# Designing an antibody Fv against a DUF433 domain-containing protein

The target was a protein containing DUF433, a domain of unknown function, and the sequence used may cover just one domain. Its site combined helical surface with neighbouring loops.

Target sequence: MTTQEKSETQPLSWEDCPGVARNPRRVGGAWTFGNTRLPLYIVFQNLASGATIEEVAQWFEGITEQQVKEVLAHLARMLEQDRVKEEPPE

Starting antibody Fv: VH: EVQLVESGGGLVQPGGSLRLSCAASGFIFVPYYIHWVRQAPGKGLEWVASILPNSDNTSYADSVKGRFTISADTSKNTAYLQMNSLRAEDTAVYYCARSPPWGGTPENGFYLEYWGQGTLVTVSS VL: DIQMTQSPSSLSASVGDRVTITCRASQSVDDDLVAWYQQKPGKAPKLLIYSTDKLESGVPSRFSGSRSGTDFTLTISSLQPEDFATYYCQQGDDLEVFTFGQGTKVELK

Modelled complex:
Amino acid sequence: MTTQEKSETQPLSWEDCPGVARNPRRVGGAWTFGNTRLPLYIVFQNLASGATIEEVAQWFEGITEQQVKEVLAHLARMLEQDRVKEEPPE
Amino acid sequence: EVQLVESGGGLVQPGGSLRLSCAASGFIFVPYYIHWVRQAPGKGLEWVASILPNSDNTSYADSVKGRFTISADTSKNTAYLQMNSLRAEDTAVYYCARSPPWGGTPENGFYLEYWGQGTLVTVSS
Amino acid sequence: DIQMTQSPSSLSASVGDRVTITCRASQSVDDDLVAWYQQKPGKAPKLLIYSTDKLESGVPSRFSGSRSGTDFTLTISSLQPEDFATYYCQQGDDLEVFTFGQGTKVELK
């Protein structure tokens, strides 16, 4: 099932995001950028504290600006899919 | 040159409070975990707390949870350990240490590559 | 939590001896990585080995690390006078968990 097909029939999850991974034996099982031990939540915390994507990619070895943008884009798709609509009369 | 310098140790009575500082130089603080590790006289090493500066990501050993607070001031390149409700068993040399930056490959793990010289905390009546 | 059990607690050896110190993890994990530290009296610990078998810069090649299952080993191939110290293992695989072994004191026989 492709990412687009899944988004139309069932909720997206982080398993559907290219370039992220989880290992239950590492970092408490957190989702990480797939070639690193860097949890996605660490990057989000730094962005929320005012860091730019460029700064994060420079500070945290092993990730790129593009990887961060791709993760944010996937989060946006997850949130878009999670919209609540009025239940149809049928 | 990477340096970590602890300060603020001393003699304090049980139930008292003390604040330790770890001043860092020779590197930018933000991408590194900073740790406190203590060693009671004649005993082994015990991890106490860790922080990733500029985030809410902190962790504590069970023996200090609720009594100790780790924090950082990135503008001063300094980490702190606020120790409250001190007990005799908290008597130790307190070291601060740095692990490698986040990222890299899964094969490297977390290890304490730089250590300060330590500051002695004595909790005694 | 992964507990690290270090043995022996102490040993006596002569200069030139091969010394082996073992650290056992309480659970088997595929990527369990261990660091080894040396500490002399009154001094801070010093990193010797990281990632189980990688030698830190400036550390003599007589030090080596290895793994067999849940057993991690520090070996000193030919003990030197400056190697009489206490040695600690530390697992560093989990975020926020830094578990040290109890230490091994290496003393002159």
């Amino acid at each position: 099932m492709t990412t687009q097909e899944k988004s139309e029939t069932q909720p997206l999850s982080w398993e559907d995001c290219p370039g992220v991974a989880r290992n239950p034996r590492r970092v408490g099982g957190a989702w990480t950028f797939g070639n690193t031990r860097l949890p996605l939540y660490i990057v989000f915390q730094n962005l929320a504290s005012g860091a730019t994507i460029e700064e994060v990619a420079q500070w945290f070895e092993g990730i790129t600006e593009q990887q961060v943008k791709e993760v944010l884009a996937h989060l946006a798709r997850m949130l878009e899919q999670d919209r609540v609509k009025e239940e149809p009369p049928e | 040159e990477v340096q970590l310098v602890e300060s603020g140790g001393g003699l304090v009575q049980p139930g008292g409070s003390l604040r330790l500082s770890c001043a860092a130089s020779g590197f930018i603080f933000v991408p590194y975990y900073i740790h406190w590790v203590r060693q009671a006289p004649g005993k082994g090493l015990e991890w106490v707390a860790s922080i990733l500066p500029n985030s809410d990501n902190t962790s504590y050993a069970d023996s200090v949870k609720g009594r100790f607070t780790i924090s950082a001031d990135t503008s001063k390149n300094t980490a702190y350990l606020q120790m409250n409700s001190l007990r005799a068993e908290d008597t130790a040399v307190y070291y601060c240490a740095r692990s490698p930056p986040w990222g890299g490959t899964p094969e490297n793990g977390f290890y304490l590559e730089y250590w300060g010289q330590g500051t002695l905390v004595t909790v005694s009546s | 939590d992964i507990q690290m059990t270090q043995s022996p607690s102490s040993l006596s050896a002569s200069v030139g001896d091969r010394v082996t110190i073992t650290c056992r993890a309480s659970q088997s994990v595929d990527d369990d990585l261990v660091a080894w530290y040396q500490q002399k009296p009154g001094k801070a610990p010093k990193l010797l080995i990281y990632s189980t078998d990688k030698l830190e810069s400036g550390v003599p090649s007589r030090f080596s690390g290895s793994r067999s299952g849940t057993d991690f080993t520090l070996t000193i191939s030919s003990l030197q006078p400056e190697d009489f110290a206490t040695y600690y293992c530390q697992q560093g695989d989990d975020l926020e968990v830094f578990t040290f072994g109890q230490g091994t004191k290496v003393e002159l026989k």

Residues are numbered sequentially along each chain, and the binder's are labelled heavy or light. On the target, the helices contributed Y41, I42, Q45, N46, S49, E55 and W59. The loops supplied N23, R25 to G28, G34 to P39, F60 and E61.

All structures and binding effects here were computed, and none was measured. The starting Fv could not be placed on the target with confidence. Each design was built on, and compared with, the best design so far.

## 1. Heavy G103P and light V29D

The variant with heavy G103P and light V29D was predicted to have enhanced affinity. A credible pose emerged, with heavy P103 in CDR-H3 grazing target R37 and L38, and light D29 in CDR-L1 grazing target R25. Proline may have stiffened the loop, and aspartate may have suited the nearby positive charge. Such faint contacts explained little, and neither mutation could take sole credit. Both were carried forward.

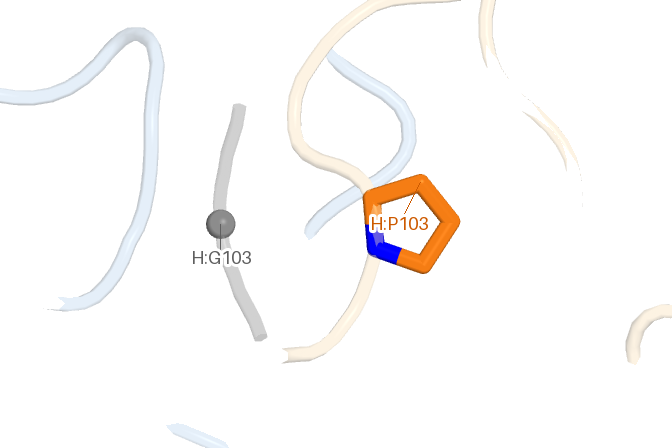
Heavy G103P, with the old binder overlaid on the new pose, has the old side chain in gray and the new in orange, while target residues, blue in these close-ups, are too distant to be drawn. The close-ups each come from a single predicted structure, whose polar contacts are dashed; the description keeps to bonds found in a majority of the models.

## 2. Heavy W102D

The prediction for heavy W102D was, in short, far worse. This CDR-H3 tryptophan had rested against target V27, R37, L38, P39, I42 and F60 and hydrogen-bonded to the R37 backbone. With aspartate, no reliable pose remained. A small, charged side chain probably could not replace a broad ring on this largely hydrophobic patch. Tryptophan stayed.

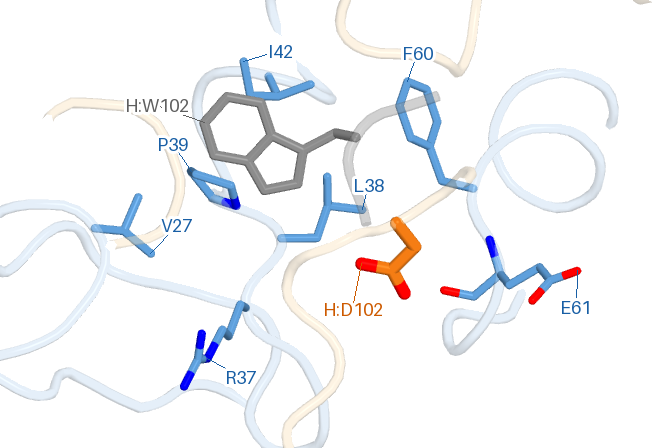
Heavy W102D is shown with target V27, R37, L38, P39, I42, F60 and E61.

## 3. Light D93N

The binder with light D93N was expected to bind about as tightly as the best design so far. In CDR-L3, the aspartate had made no lasting contact. Asparagine, similar in shape but uncharged, used its backbone to hydrogen-bond to target R37, while light D94 lost its packing against target V27. The gain and loss may have cancelled, and the mutation was set aside.

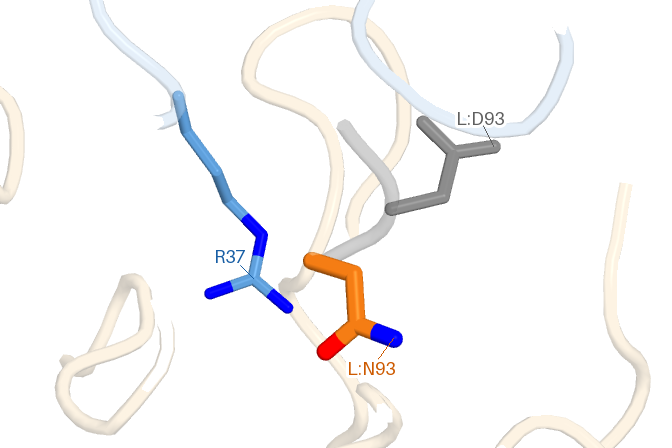
Light D93N is shown near target R37, with the old binder overlaid on the new pose.

## 4. Light L33S

For predicted binding, light L33S was essentially inconsequential. The CDR-L1 leucine had only brushed target R37, and the smaller serine made no consistent contact, so there was probably little to lose. Elsewhere, heavy P101 gained packing against target W59 and the heavy P106 backbone gained a hydrogen bond to target R37, without evident benefit. Leucine was retained.

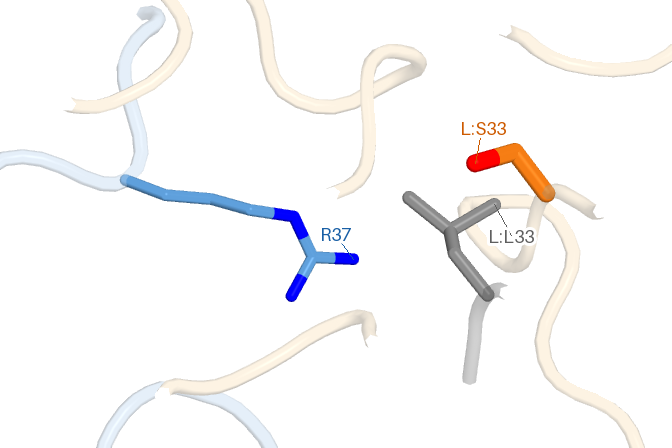
Light L33S is shown beside target R37.

## 5. Heavy P31W and W102M

Following heavy P31W and W102M, the complex showed severely impaired binding in the model. Heavy P31 in CDR-H1 had leaned on target W59, and heavy W102 had covered the hydrophobic patch, but the variant had no dependable pose. Methionine is hydrophobic yet lacks tryptophan's flat ring and hydrogen-bond donor, while the new tryptophan might have crowded CDR-H1. Either could have been responsible, and both were discarded.

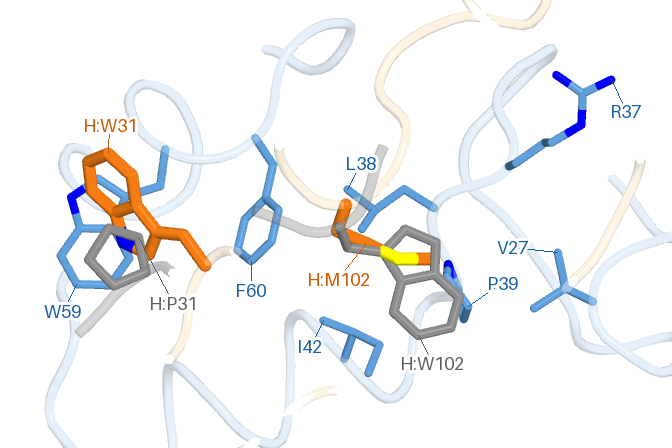
Heavy W102M and P31W are shown with target V27, R37, L38, P39, I42, W59 and F60.

## 6. Heavy P103L

Heavy P103L was predicted to reduce affinity. Proline had made only glancing contact with target R37 and L38, yet leucine left the pose uncertain. Since the starting glycine had also lacked a clear pose, proline's value plausibly lay in restraining the CDR-H3 backbone. It was kept.

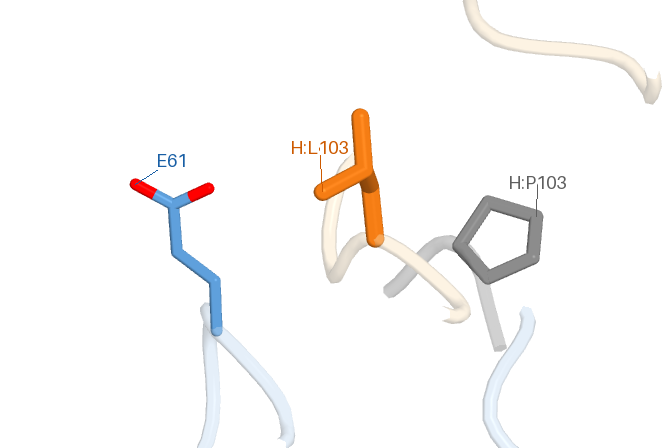
Heavy P103L is shown near target E61.

## 7. Heavy P31S and P106I

In a word, the forecast for heavy P31S with P106I was worse. Heavy P31 had lain against target W59, and heavy P106 in CDR-H3 against target R26 and N35. The variant could not be docked convincingly. Serine offers an aromatic ring little nonpolar surface, and replacing both prolines may have loosened their loops, but the effects could not be separated. Neither mutation was kept.

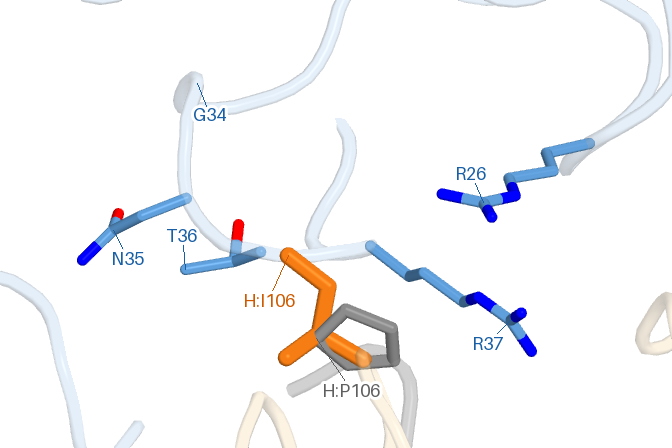
Heavy P106I is shown with target R26, G34, N35, T36 and R37.

## 8. Heavy G104Y and P106Q

With heavy G104Y and P106Q, the binder was expected to bind less tightly than the best design so far. Heavy G104 had formed a backbone-to-backbone hydrogen bond with target R37, close to where heavy P106 met target R26 and N35. No trustworthy pose survived. Glycine permits close approaches and turns that a bulky tyrosine may have prevented, although glutamine could also have contributed. The pair was dropped.

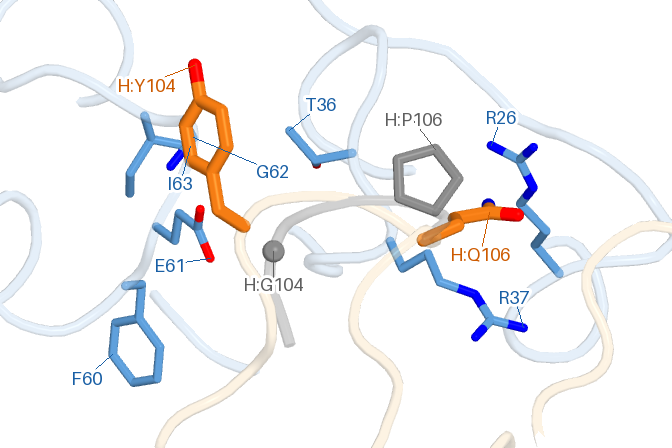
Heavy G104Y and P106Q are overlaid on the earlier pose, near target R26, T36, R37, F60, E61, G62 and I63.

## 9. Heavy P106E and light D29V

Heavy P106E with light D29V made little difference to predicted binding. Glutamate kept proline's packing against target R26 and added a salt bridge to it, but lost target N35. Restoring valine at light 29 removed the faint contact with target R25.

Elsewhere, heavy V30 and P31 gained contact with target F60 as heavy P101 lost it. Heavy W102 left target V27, and heavy N54 lost a backbone hydrogen bond to target S49. These exchanges may have balanced out, and neither mutation was adopted. Still, a pose could evidently form without heavy P106 or light D29.

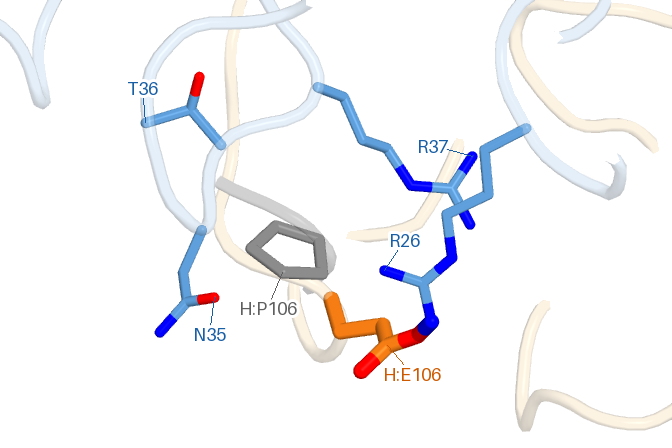
Heavy P106E is shown with target R26, N35, T36 and R37.

## 10. Heavy P31S and L52P

After heavy P31S and L52P, modelled binding was greatly weakened. Heavy P31 had contacted target W59, and heavy L52 in CDR-H2 had sat against target I42. The variant had no well-defined pose. Both hydrophobic contacts were at stake, and proline, lacking a backbone NH, may also have distorted CDR-H2. Heavy P31S had now appeared in two weaker designs, though never alone. Both mutations were rejected.

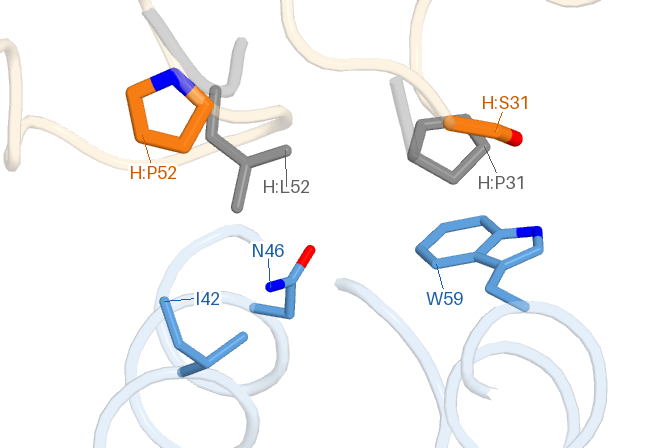
Heavy P31S and L52P are overlaid on the earlier pose, with target I42, N46 and W59.

## 11. Heavy P106V

Heavy P106V was an affinity-enhancing change in the model. Valine preserved proline's contacts with target R26 and N35, reached target T36, and hydrogen-bonded through its backbone to target R37. A compact residue with a less constrained backbone may have settled more closely against this loop. The similar isoleucine had fared worse, but alongside heavy P31S, which clouded that comparison. Valine was carried forward.

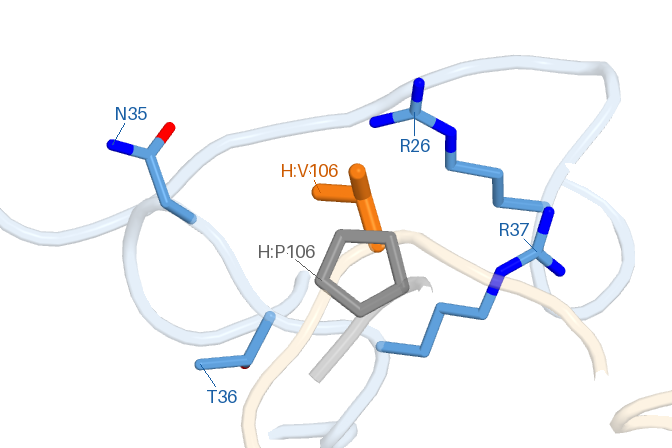
Heavy P106V is shown against target R26, N35, T36 and R37.

## 12. Heavy V106D and light D93N

The one-word prediction for heavy V106D with light D93N was better. Aspartate kept the backbone hydrogen bond to target R37 but gave up valine's packing against target R26, N35 and T36. Light 93 had no persistent contact before or after, so the contacts did not explain the gain. Negative charge near the target's arginines may have helped, and light D93N had been neutral alone, but in a different background. Both mutations were kept.

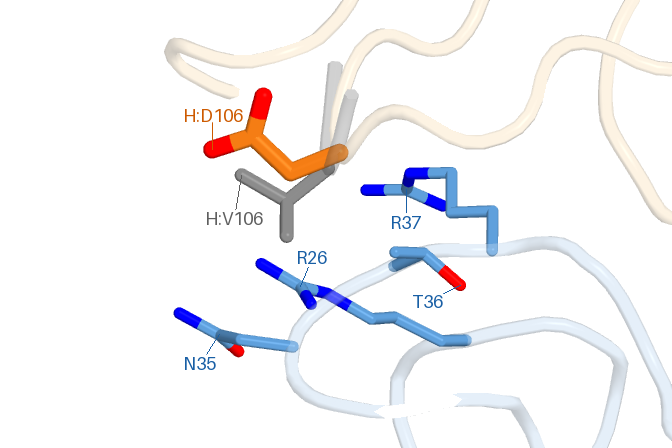
Heavy V106D is shown with target R26, N35, T36 and R37.

## 13. Heavy F29R and N54G

The binder carrying heavy F29R and N54G was expected to bind far more weakly than the best design so far. Heavy F29 in CDR-H1 had made no regular target contact, while heavy N54 in CDR-H2 had rested against target S49. The variant's placement became unreliable. Glycine removed the contacting side chain and may have made CDR-H2 too flexible, though this design could not separate its effect from arginine's. The pair was not retained.

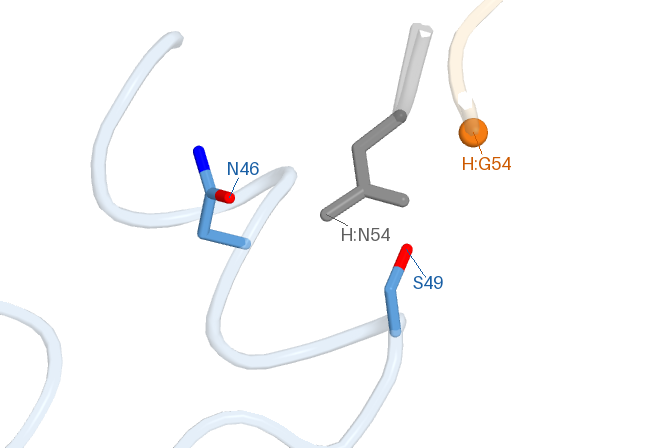
Heavy N54G is overlaid on the earlier pose, near target N46 and S49.

## 14. Heavy N54S, light D94Y and light L95Y

For computed binding, heavy N54S with light D94Y and L95Y was very harmful. In CDR-L3, light D94 had touched target V27, hydrogen-bonded to its backbone and formed a salt bridge with target R37. Tyrosine there held none of these contacts, whereas light Y95 still met target V27 as leucine had. Heavy 54 traded packing against target S49 for a hydrogen bond to target N46.

Heavy T105 also lost its backbone hydrogen bond with target R37. New contacts from heavy N57 to target Q45 and light D31 to target R26 apparently did not compensate. Losing the aspartate was a plausible cause, though it was not isolated. All three mutations were dropped.

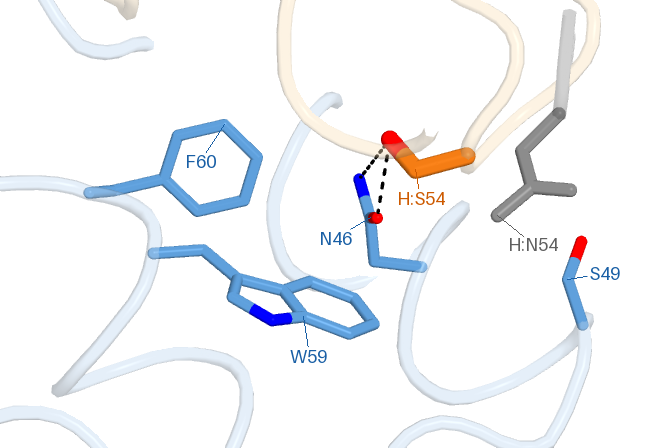
Heavy N54S is shown with target N46, S49, W59 and F60.

## 15. Heavy F29R, P31I and Y32F

Following heavy F29R, P31I and Y32F, the complex showed improved predicted binding. In CDR-H1, heavy 29 and 32 had previously had no stable target contacts. Now heavy R29 formed a salt bridge with target E55 and lay against target W59, while heavy F32 met hydrophobic target I42 and F60. Heavy 31 moved from target W59 to N46, adding a backbone hydrogen bond.

The pose also shifted. Heavy I28 reached target W59, heavy V30 reached target F60, and heavy Y33 hydrogen-bonded to target Y41. Heavy S55 left target Q45, and heavy W102 lost target V27 and its bond to the target R37 backbone. Broader CDR-H1 engagement probably outweighed these losses, although no single mutation could be credited. Arginine's tolerance here pointed toward heavy N54G as the problem in design 13. All three mutations were kept.

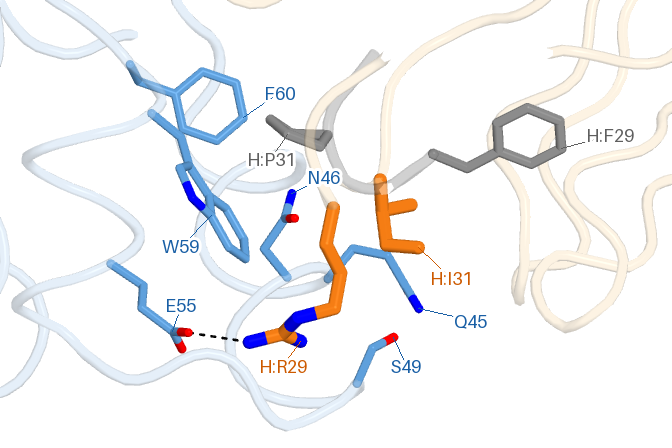
Heavy P31I and F29R are shown with target Q45, N46, S49, E55, W59 and F60.

## What this target wants from a binder

Design 15 was the overall best, carrying heavy F29R, P31I, Y32F, G103P and P106D with light V29D and D93N. It was predicted to bind far better than the starting Fv, with moderate confidence in its interface.

Final sequence: VH: EVQLVESGGGLVQPGGSLRLSCAASGFIRVIFYIHWVRQAPGKGLEWVASILPNSDNTSYADSVKGRFTISADTSKNTAYLQMNSLRAEDTAVYYCARSPPWPGTDENGFYLEYWGQGTLVTVSS VL: DIQMTQSPSSLSASVGDRVTITCRASQSDDDDLVAWYQQKPGKAPKLLIYSTDKLESGVPSRFSGSRSGTDFTLTISSLQPEDFATYYCQQGNDLEVFTFGQGTKVELK

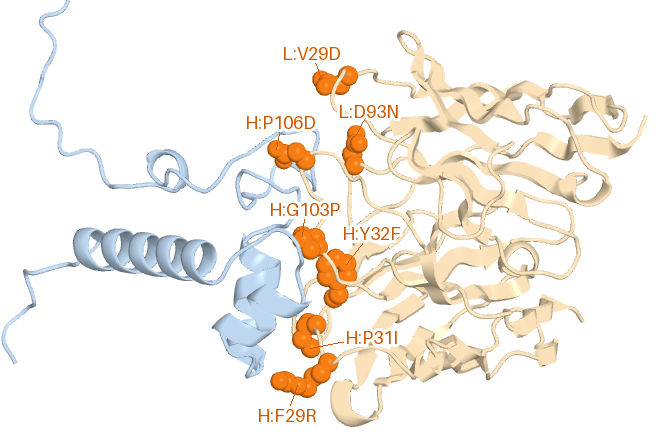
The whole final complex is shown with the target in pale blue, the binder in pale orange and side chains that differ from the start as orange spheres.

On the helical side, the predictions favored hydrophobic residues at heavy 28, 30, 32 and 52, covering target Y41, I42, W59 and F60. Polar partners bordered them: heavy R29 for target E55, heavy Y33 and light E96 for target Y41, and heavy N54 for target Q45 and S49.

Along the arginine-rich loops, they favored acidic side chains and backbone hydrogen bonds. In the final model, heavy D106 formed a salt bridge with target R26 and hydrogen bonds to target N35, T36 and R37. Light D31 paired with target R26 and R37, and light D32 with target R25, while heavy F110 and light L95 covered target V27.

In CDR-H3, the predictions favored proline at heavy 103 and tryptophan at heavy 102, although the latter was tested only before the shift left it against target E61. The clearest things to avoid were heavy W102D and P103L, each unfavorable alone. Weaker evidence, from combined mutations, argued against serine or tryptophan at heavy 31, proline at heavy 52, a smaller residue at heavy 54, and tyrosine at heavy 104 or light 94.